# A nanobody against a DksA/TraR zinc finger protein

The target was a zinc finger DksA/TraR C4-type domain-containing protein from Gammaproteobacteria.

Target sequence: MPAEAELTSAEIKELFDLLLSKREMLESQLSESRDALKPVALDQTLQGRVSRMDAIQQQGVAVSAHKHTSTTLQKVASALKRFETQEFGYCRKCEEPIGYGRLKAQPESALCLSCQSSLDNQ

Starting nanobody, numbered sequentially along the chain: EVQLVESGGGLVQPGGSLTLSCAASGFTFSSYTMAWYRQAPGKKRELVAYIFPSDLELYMKSVKGRFTISRDNAKNSVYLQMNSLRAEDTAVYYCAAGPRREPEEYWGQGTLVTVSS

Predicted starting complex, target first:
Amino acid sequence: MPAEAELTSAEIKELFDLLLSKREMLESQLSESRDALKPVALDQTLQGRVSRMDAIQQQGVAVSAHKHTSTTLQKVASALKRFETQEFGYCRKCEEPIGYGRLKAQPESALCLSCQSSLDNQ
Amino acid sequence: EVQLVESGGGLVQPGGSLTLSCAASGFTFSSYTMAWYRQAPGKKRELVAYIFPSDLELYMKSVKGRFTISRDNAKNSVYLQMNSLRAEDTAVYYCAAGPRREPEEYWGQGTLVTVSS
């Protein structure tokens, strides 16, 4: 049984504003990340092969970061929709309060710590 | 049958004020979260404000401090007071209702607000 209390009205206002700020930040990051995914010109010589490997690794990191940001933005959007139906702050799996501490750190969280841990260990 | 009917839209100058009203019927109004959304030409529909059954008010950043949502449970009505209007507030404004923990949303037909000199 989670020991977390339900969110107060002040906490709901704070977390709503936090989600709005996070959405804005993530949207900006995706715009910038999209530009950083430009193709890299590559050279077939030996030095070009080493440079190509480095460039391919760096592009792979950029693609992964873009995907993570996009996934997080989707979670933020879903969290914002839960305010309309008064579902924000409750775990989508067990329906118990998620808790202010967890939501302050990650307001886009849809699962309490217990349910998230269960999902991650599958 | 659920109905949401918006009114109060019109043409207003920048810096001006306008009050939108939404009359609701066909559900237990006092137990629903009510919302205003807006859609500008060529843009996605976006949330403007919520008002909860507890009278908790939540606002999007772009309207906070300028717009006020309110409700009157005796009249089954929700209002949006819009002050310090700007050209970017031009949109069709929609009233919406969301029951607690149900996926279905109810929508009005919209009322047009134009902010122009």
């Amino acid at each position: 049984m989670p020991a977390e209390a339900e969110l107060t009205s002040a906490e709901i206002k704070e977390l709503f504003d936090l989600l709005l700020s996070k959405r804005e930040m993530l949207e900006s990051q995706l715009s910038e990340s999209r530009d950083a995914l430009k193709p890299v010109a590559l050279d077939q010589t030996l030095q070009g092969r080493v440079s190509r490997m480095d460039a391919i690794q760096q592009q792979g990191v950029a693609v992964s970061a873009h995907k993570h940001t996009s996934t997080t933005l989707q979670k933020v959007a879903s969290a914002l929709k839960r305010f309309e139906t008064q579902e924000f702050g409750y775990c989508r799996k067990c329906e118990e309060p998620i808790g202010y501490g967890r939501l302050k750190a990650q307001p886009e969280s849809a699962l309490c710590l217990s349910c998230q841990s269960s999902l991650d260990n599958q | 049958e659920v109905q949401l009917v918006e009114s109060g839209g019109g043409l207003v100058q920048p810096g001006g004020s306008l009050t939108l009203s939404c009359a609701a019927s066909g559900f237990t109004f006092s137990s629903y979260t009510m919302a205003w959304y807006r859609q500008a030409p060529g843009k996605k529909r976006e949330l403007v404000a919520y008002i909860f059954p507890s009278d908790l008010e939540l606002y999007m950043k772009s309207v906070k401090g300028r717009f006020t949502i309110s409700r009157d449970n005796a009249k089954n009505s929700v209002y949006l007071q819009m002050n310090s209007l700007r050209a970017e507030d031009t949109a069709v404004y929609y009233c919406a209702a969301g029951p607690r923990r149900e996926p279905e949303e109810y929508w009005g037909q919209g009322t047009l607000v134009t902010v122009s000199s």

All structures and changes in binding described here were computed predictions, not laboratory measurements.

## CDR2 and the target's helical face

The first variant made the edit Y50R in the nanobody's CDR2, and recognition was predicted to deteriorate relative to the starting design, which served as the initial reference. Y50 had rested against target F16, F83 and E84, whereas the arginine variant could not be placed reliably on the target. Arginine might seem a natural partner for E84, but a flexible, charged chain was probably a poor substitute for a ring beside the phenylalanines.

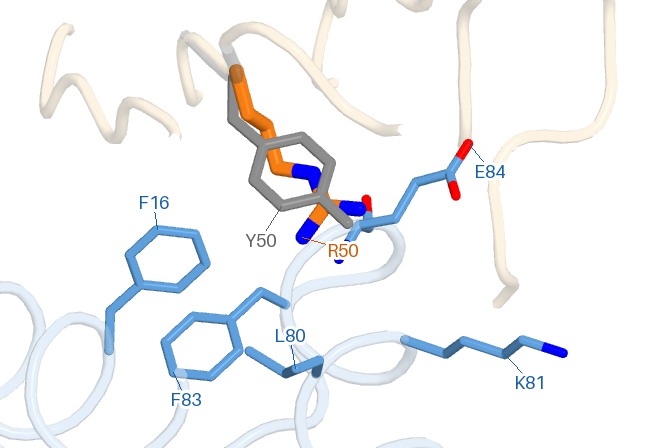
Y50R laid onto the earlier design's pose, with the old side chain in gray, the new one in orange, and target F16, L80, K81, F83 and E84 in blue. Each close-up shows one of several predicted models, with close polar atoms joined by dashes; the discussion ignores those that don't recur across predictions.

Taken together, T33N in CDR1 and Y50Q seemed to hurt predicted binding. In the reference, binder T33 had lain against target E84 and hydrogen-bonded to Q86, next to the patch covered by binder Y50. No dependable complex emerged for the variant. Both new amides could form hydrogen bonds in principle, but neither offered an aromatic face, and this pairing could not show how the loss was shared.

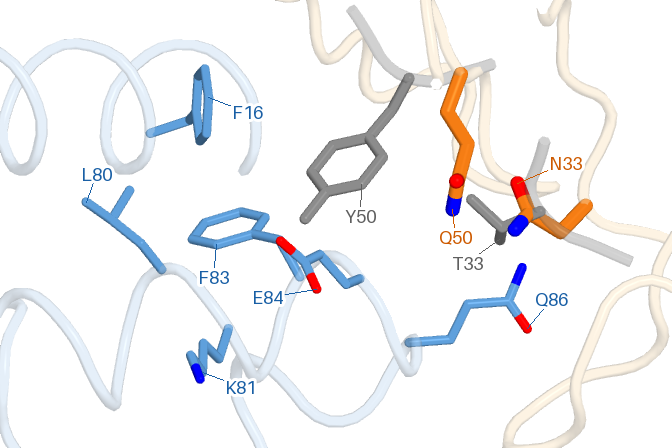
Y50Q and T33N, shown with target F16, L80, K81, F83, E84 and Q86.

As a variant of the reference, L56Y was predicted to be a weaker binder. This CDR2 leucine had fitted against S9, I12 and K13 on a target helix, and with tyrosine the binding arrangement became uncertain. The longer, rigid ring may have been hard to accommodate where a compact aliphatic group had sat.

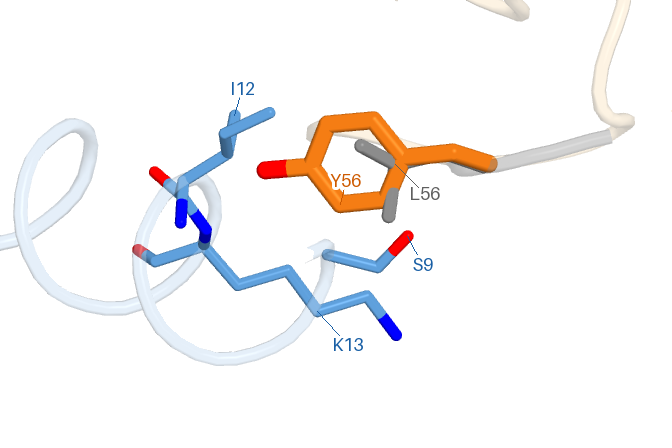
L56Y superimposed on the earlier design's pose beside target S9, I12 and K13.

With F52N in CDR2, recognition of the target was expected to decline. Binder F52 had leaned on target F83, and the asparagine variant had no well-defined position on the target. A small polar amide would bury much less of that phenylalanine, a plausible reason for the loss.

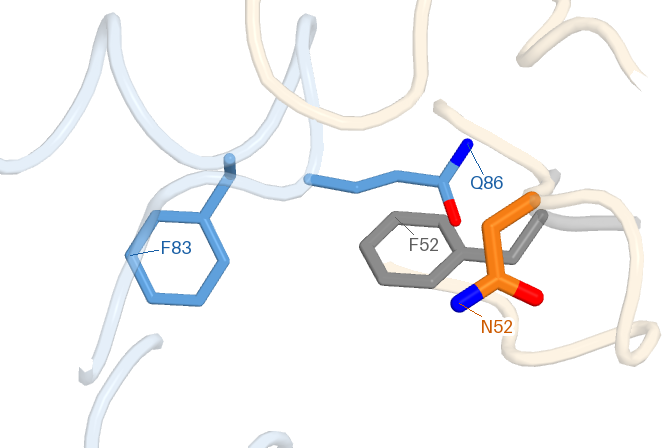
F52N laid onto the earlier design's pose near target F83 and Q86.

The edit F52Y, made alone, appeared to harm modelled binding. Tyrosine preserved the ring that had met target F83 and added only a hydroxyl, yet no trustworthy complex resulted, so the contacts offered no explanation. A hydroxyl is costly to bury without a partner, and it may not have found one in this background. The starting design remained the reference.

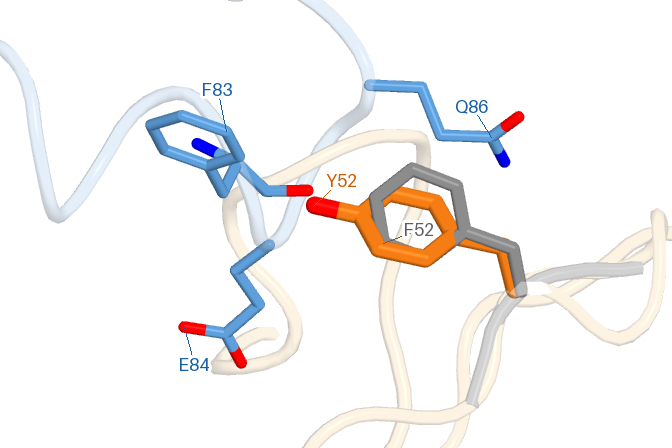
F52Y overlaid on the earlier design's pose, with target F83, E84 and Q86.

## CDR3 and the helix end at target E84

The variant carrying E105P in CDR3 was predicted to be a stronger binder, and it became the reference. Binder E105 had pressed against target E84, bringing negative charges close together, while proline only grazed that residue. Relief of the repulsion was the likeliest explanation, although proline could also have stiffened the loop. Elsewhere, binder K61 came to rest on target L20, and binder T33 lost its packing against E84.

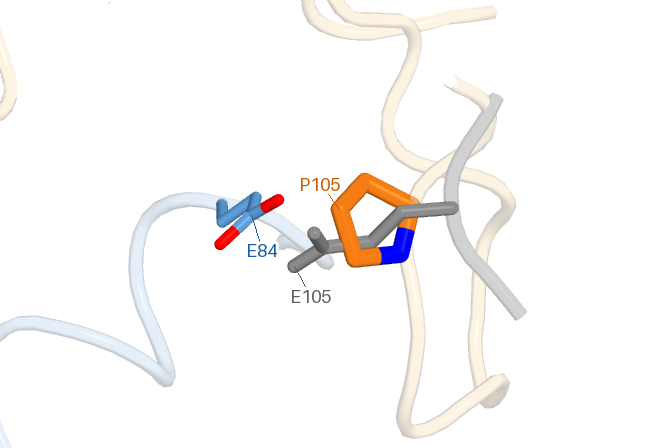
E105P beside target E84.

When E102T was made in CDR3, recognition was predicted to continue essentially unaltered, and the edit was not kept. Glutamate and threonine alike merely brushed target T85. A main-chain hydrogen bond appeared between binder R101 and target T85 without evident benefit. Unlike binder E105, this glutamate had no close contact with a target acid, so there was probably little repulsion to remove.

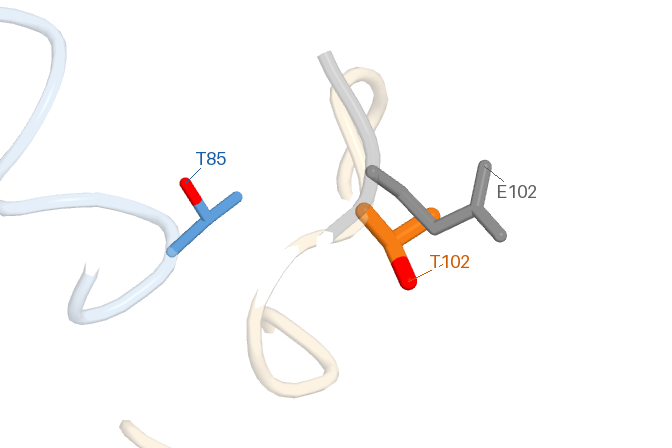
E102T beside target T85.

P99S, also in CDR3, seemed to help predicted binding greatly, and it joined P105 in the reference. The residue itself stayed marginal: proline had skimmed target T85, and serine skimmed T85 and Q86. Its neighbor, binder R100, however, gained a hydrogen bond from its backbone to that of target T85. Removing the proline ring may have freed the loop to lie better along the target, which would make the benefit largely indirect.

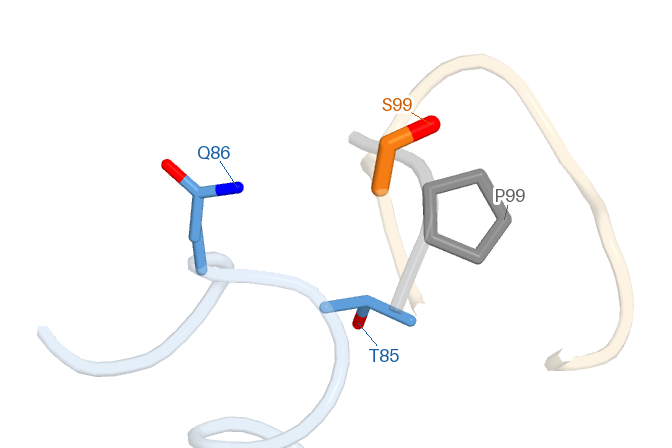
P99S with target T85 and Q86.

## The patch around target F16 and F83

The CDR2 variant L58W was predicted to be a far weaker binder than the reference. Leucine had nestled among target K13, F16 and F83, and with tryptophan the nanobody found no convincing placement. The indole was probably too large for this space. Extra hydrophobic surface is useful only when its shape lets the surrounding interface close.

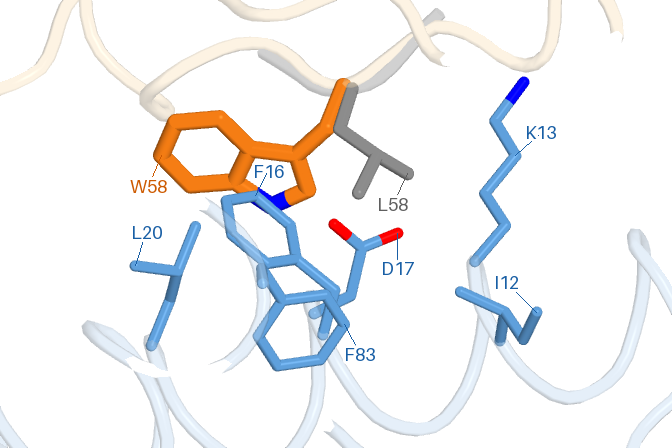
L58W laid onto the earlier design's pose among target I12, K13, F16, D17, L20 and F83.

With Y50H, recognition was expected to stay about the same, and the reference kept its tyrosine. Histidine preserved the packing against target F16, F83 and E84, though it lacked the hydrogen bond that Y50 made to the E84 backbone in this reference. Binder framework residue Y37 gained packing against E84. A flat ring thus seemed to matter more at position 50 than the tyrosine hydroxyl did.

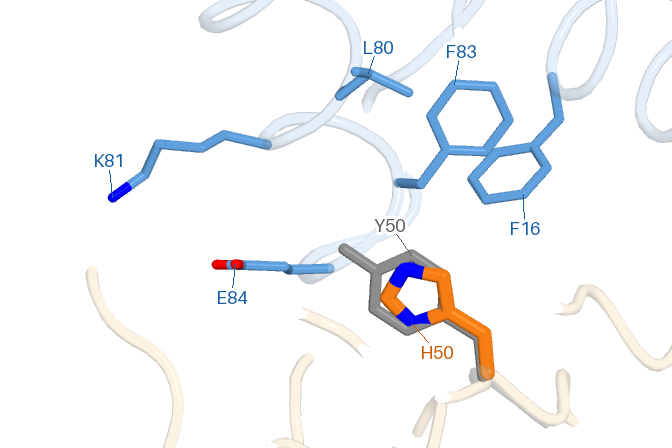
Y50H with target F16, L80, K81, F83 and E84.

## The target's helix-to-loop junction, F83 to E87

R100L in CDR3 appeared to damage predicted binding severely. Besides its backbone bond to target T85, the arginine had lain along target Q86, E87 and Y90. The leucine variant gave no reliable complex. Since leucine has the same backbone groups, the loss more likely arose from the side chain, where arginine's reach and positive charge suited a polar surface containing a glutamate.

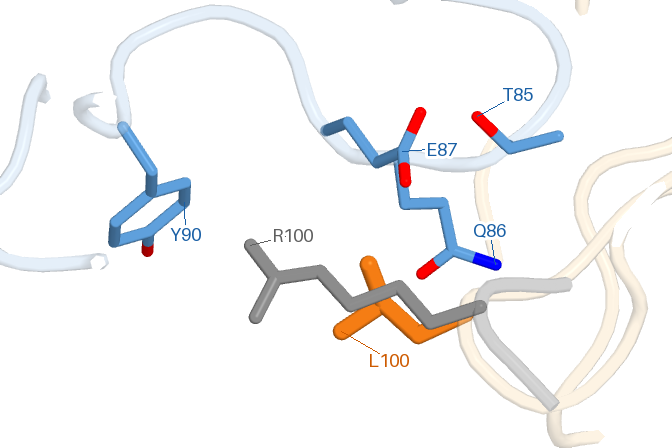
R100L with target T85, Q86, E87 and Y90.

A variant combining F52Y in CDR2 with G98S in CDR3 was predicted to be a far stronger binder, and both edits passed into the reference. Y52 retained the contact with target F83, hydrogen-bonded to its backbone and also reached target Q86. Where G98 had only skirted target E84, T85 and Q86, serine sat against E84 and hydrogen-bonded to it.

The surroundings shifted as well. Binder T33 gained a hydrogen bond to the target E84 backbone as binder Y50 lost one, and binder L56 settled against target K13. The backbone bond from binder S31 to target Q86 disappeared, as did the packing of binder L47 on target F16. Because F52Y alone had been unfavorable in the starting design, its hydroxyl may have needed the altered CDR3 to find a partner. Neither edit could be given the credit separately.

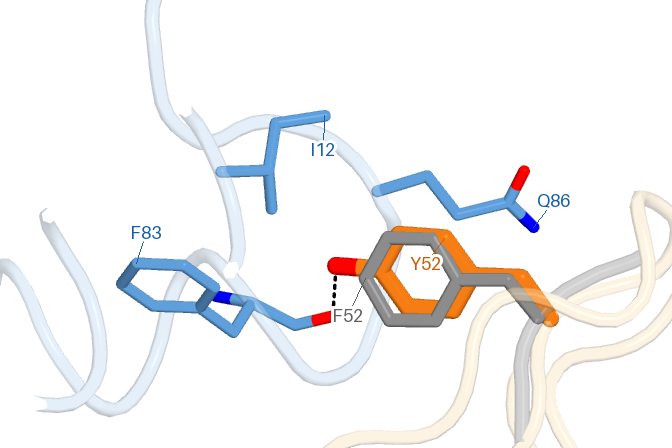
F52Y with target I12, F83 and Q86.

When T33N was made on its own, recognition was predicted to deteriorate. Asparagine kept the hydrogen bonds to the target E84 backbone and to Q86, but its packing moved from E84 to Q86, and binder S98 lost its hydrogen bond to E84. Threonine's short, branched shape probably supported the neighboring polar contacts in a way the longer amide could not.

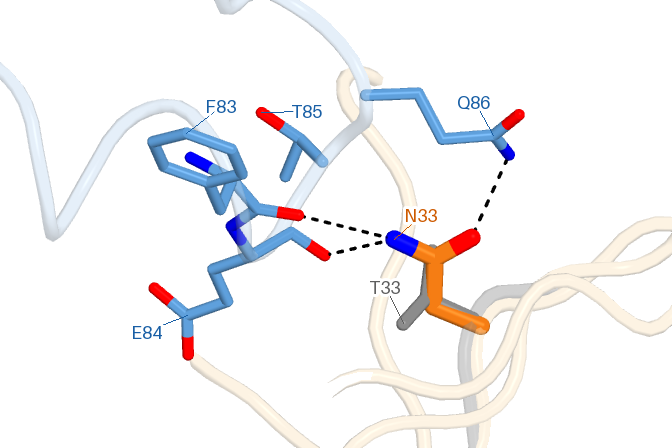
T33N with target F83, E84, T85 and Q86.

The pair S98G and P105E, which restored the starting residues at both sites, seemed to hurt computed binding badly. Glycine gave up serine's hydrogen bond and packing with target E84, while glutamate again put a negative charge beside it. Binder T33 also lost its bond to the E84 backbone, and added contact between binder R100 and target Y90 did not compensate. Both edits plausibly worsened the environment of E84, though their shares remained unresolved.

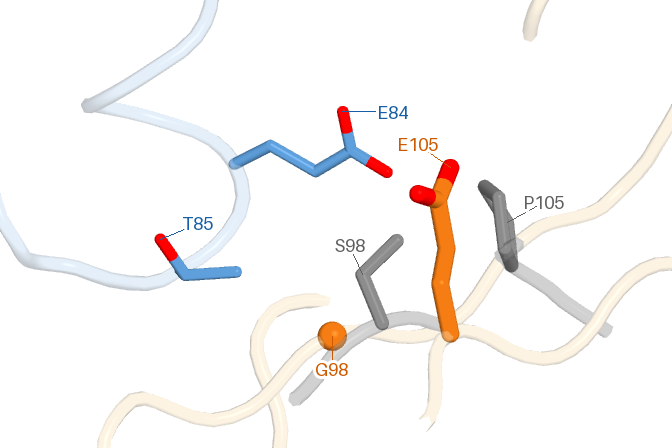
S98G and P105E with target E84 and T85.

## Along the binder's CDR2

As a variant of the reference, P53E with L58H was predicted to be a much weaker binder. P53 had contacted target Q86, and L58 had occupied the space by target K13, F16 and F83. With both replaced, no credible binding arrangement remained. Glutamate removed a backbone constraint and added charge near an acidic stretch of the target, while histidine brought polarity to a largely nonpolar site. Either could have been responsible.

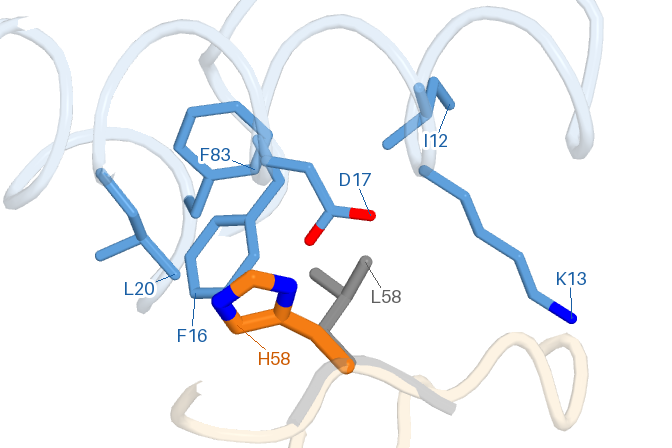
L58H laid onto the earlier design's pose, with target I12, K13, F16, D17, L20 and F83.

With Y59D, recognition of the target was expected to worsen. Both residues made only glancing contact with target F16, D17 and L20, so the contacts did not account for the result. Longer-range repulsion from target D17, or poorer support for CDR2 within the nanobody, remained conjectures.

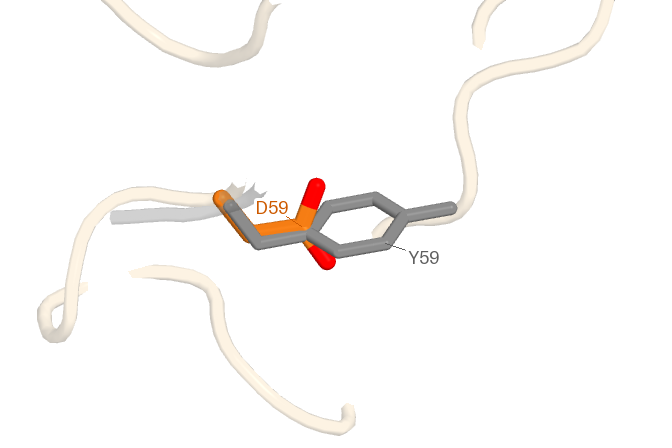
Y59D, with no target residue near enough to be drawn.

Y50L appeared to impair modelled binding. Leucine still met target F83 and E84 but no longer reached F16. Binder S98 also lost its packing on target E84 and shifted its hydrogen bond to that residue's backbone. Set beside the tolerated histidine and the unfavorable arginine, this suggested that position 50 needed a ring spanning the patch, and that hydrophobicity alone was insufficient.

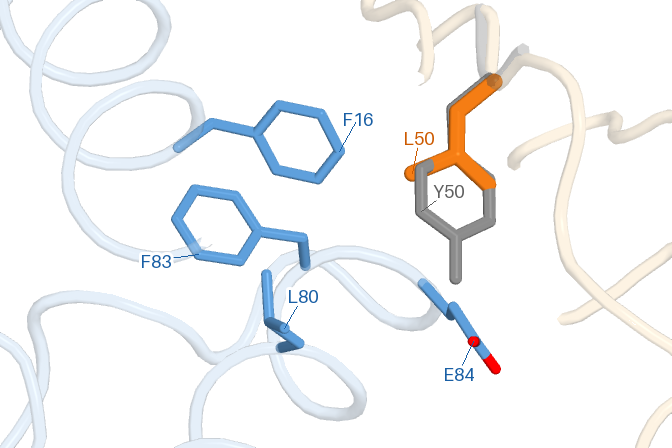
Y50L with target F16, L80, F83 and E84.

The Y52S variant was predicted to be a far weaker binder than the reference. Tyrosine had covered target F83 and Q86 and bonded to the F83 backbone, whereas serine held no lasting contact. Binder Y50 took over that backbone bond but left target F16. Binder S98 moved its hydrogen bond to the backbone of target E84, binder T33 lost its own bond there, and binder R100 gained contact with target Q86. A hydroxyl was apparently of little use without the ring that carried it to the target.

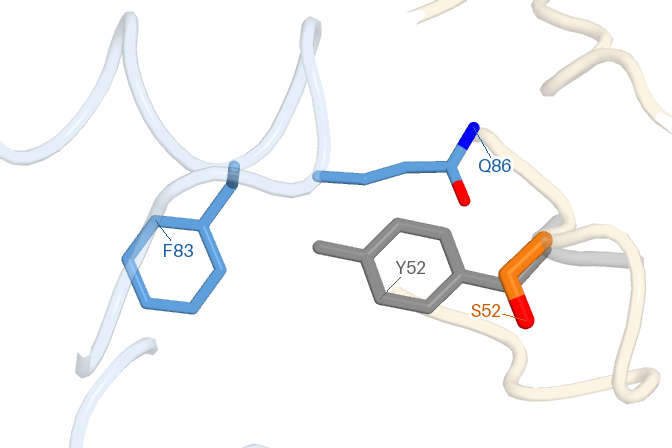
Y52S with target F83 and Q86.

## The interface as a whole

The best design carried F52Y, G98S, P99S and E105P, and it was predicted to bind far better than the starting nanobody, with a confidently modelled interface.

Final sequence: EVQLVESGGGLVQPGGSLTLSCAASGFTFSSYTMAWYRQAPGKKRELVAYIYPSDLELYMKSVKGRFTISRDNAKNSVYLQMNSLRAEDTAVYYCAASSRREPEPYWGQGTLVTVSS

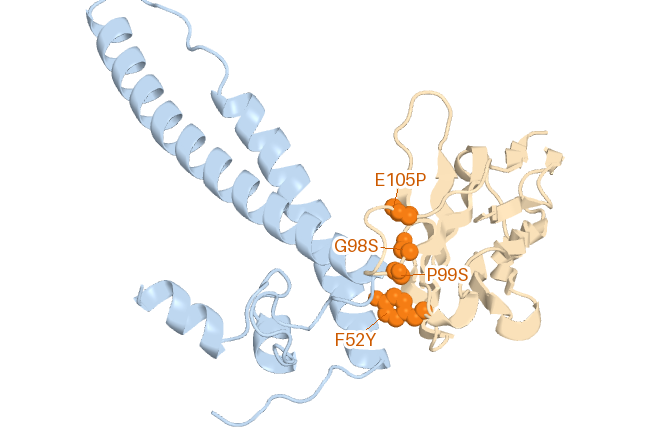
The whole final complex, with the target in pale blue, the binder in pale orange and the side chains that differ from the start as orange spheres.

On the target's helical face, the predictions favored closely fitted cover for F16 and F83. That meant a ring at binder position 50, either tyrosine or histidine, and leucine at 58, with another leucine at 56 against target S9, I12 and K13. Position 52 called for an aromatic residue, with tyrosine favored only in company with the edited CDR3. Binder framework residues, which were not varied, extended the modelled surface: M60 lay on target L20, and K61 and K64 formed salt bridges with target E24 and D17, respectively.

Around target E84 and the following loop, the predictions favored small hydrogen-bonding side chains, namely threonine at binder position 33 and serine at 98, the latter assessed only in paired edits. They also preferred serine to proline at 99, arginine to leucine at 100 beside target E87, and uncharged proline to glutamate at 105. They argued against an acid next to target E84, bulky rings at binder positions 56 and 58, aspartate at 59, and the loss of the ring at either 50 or 52.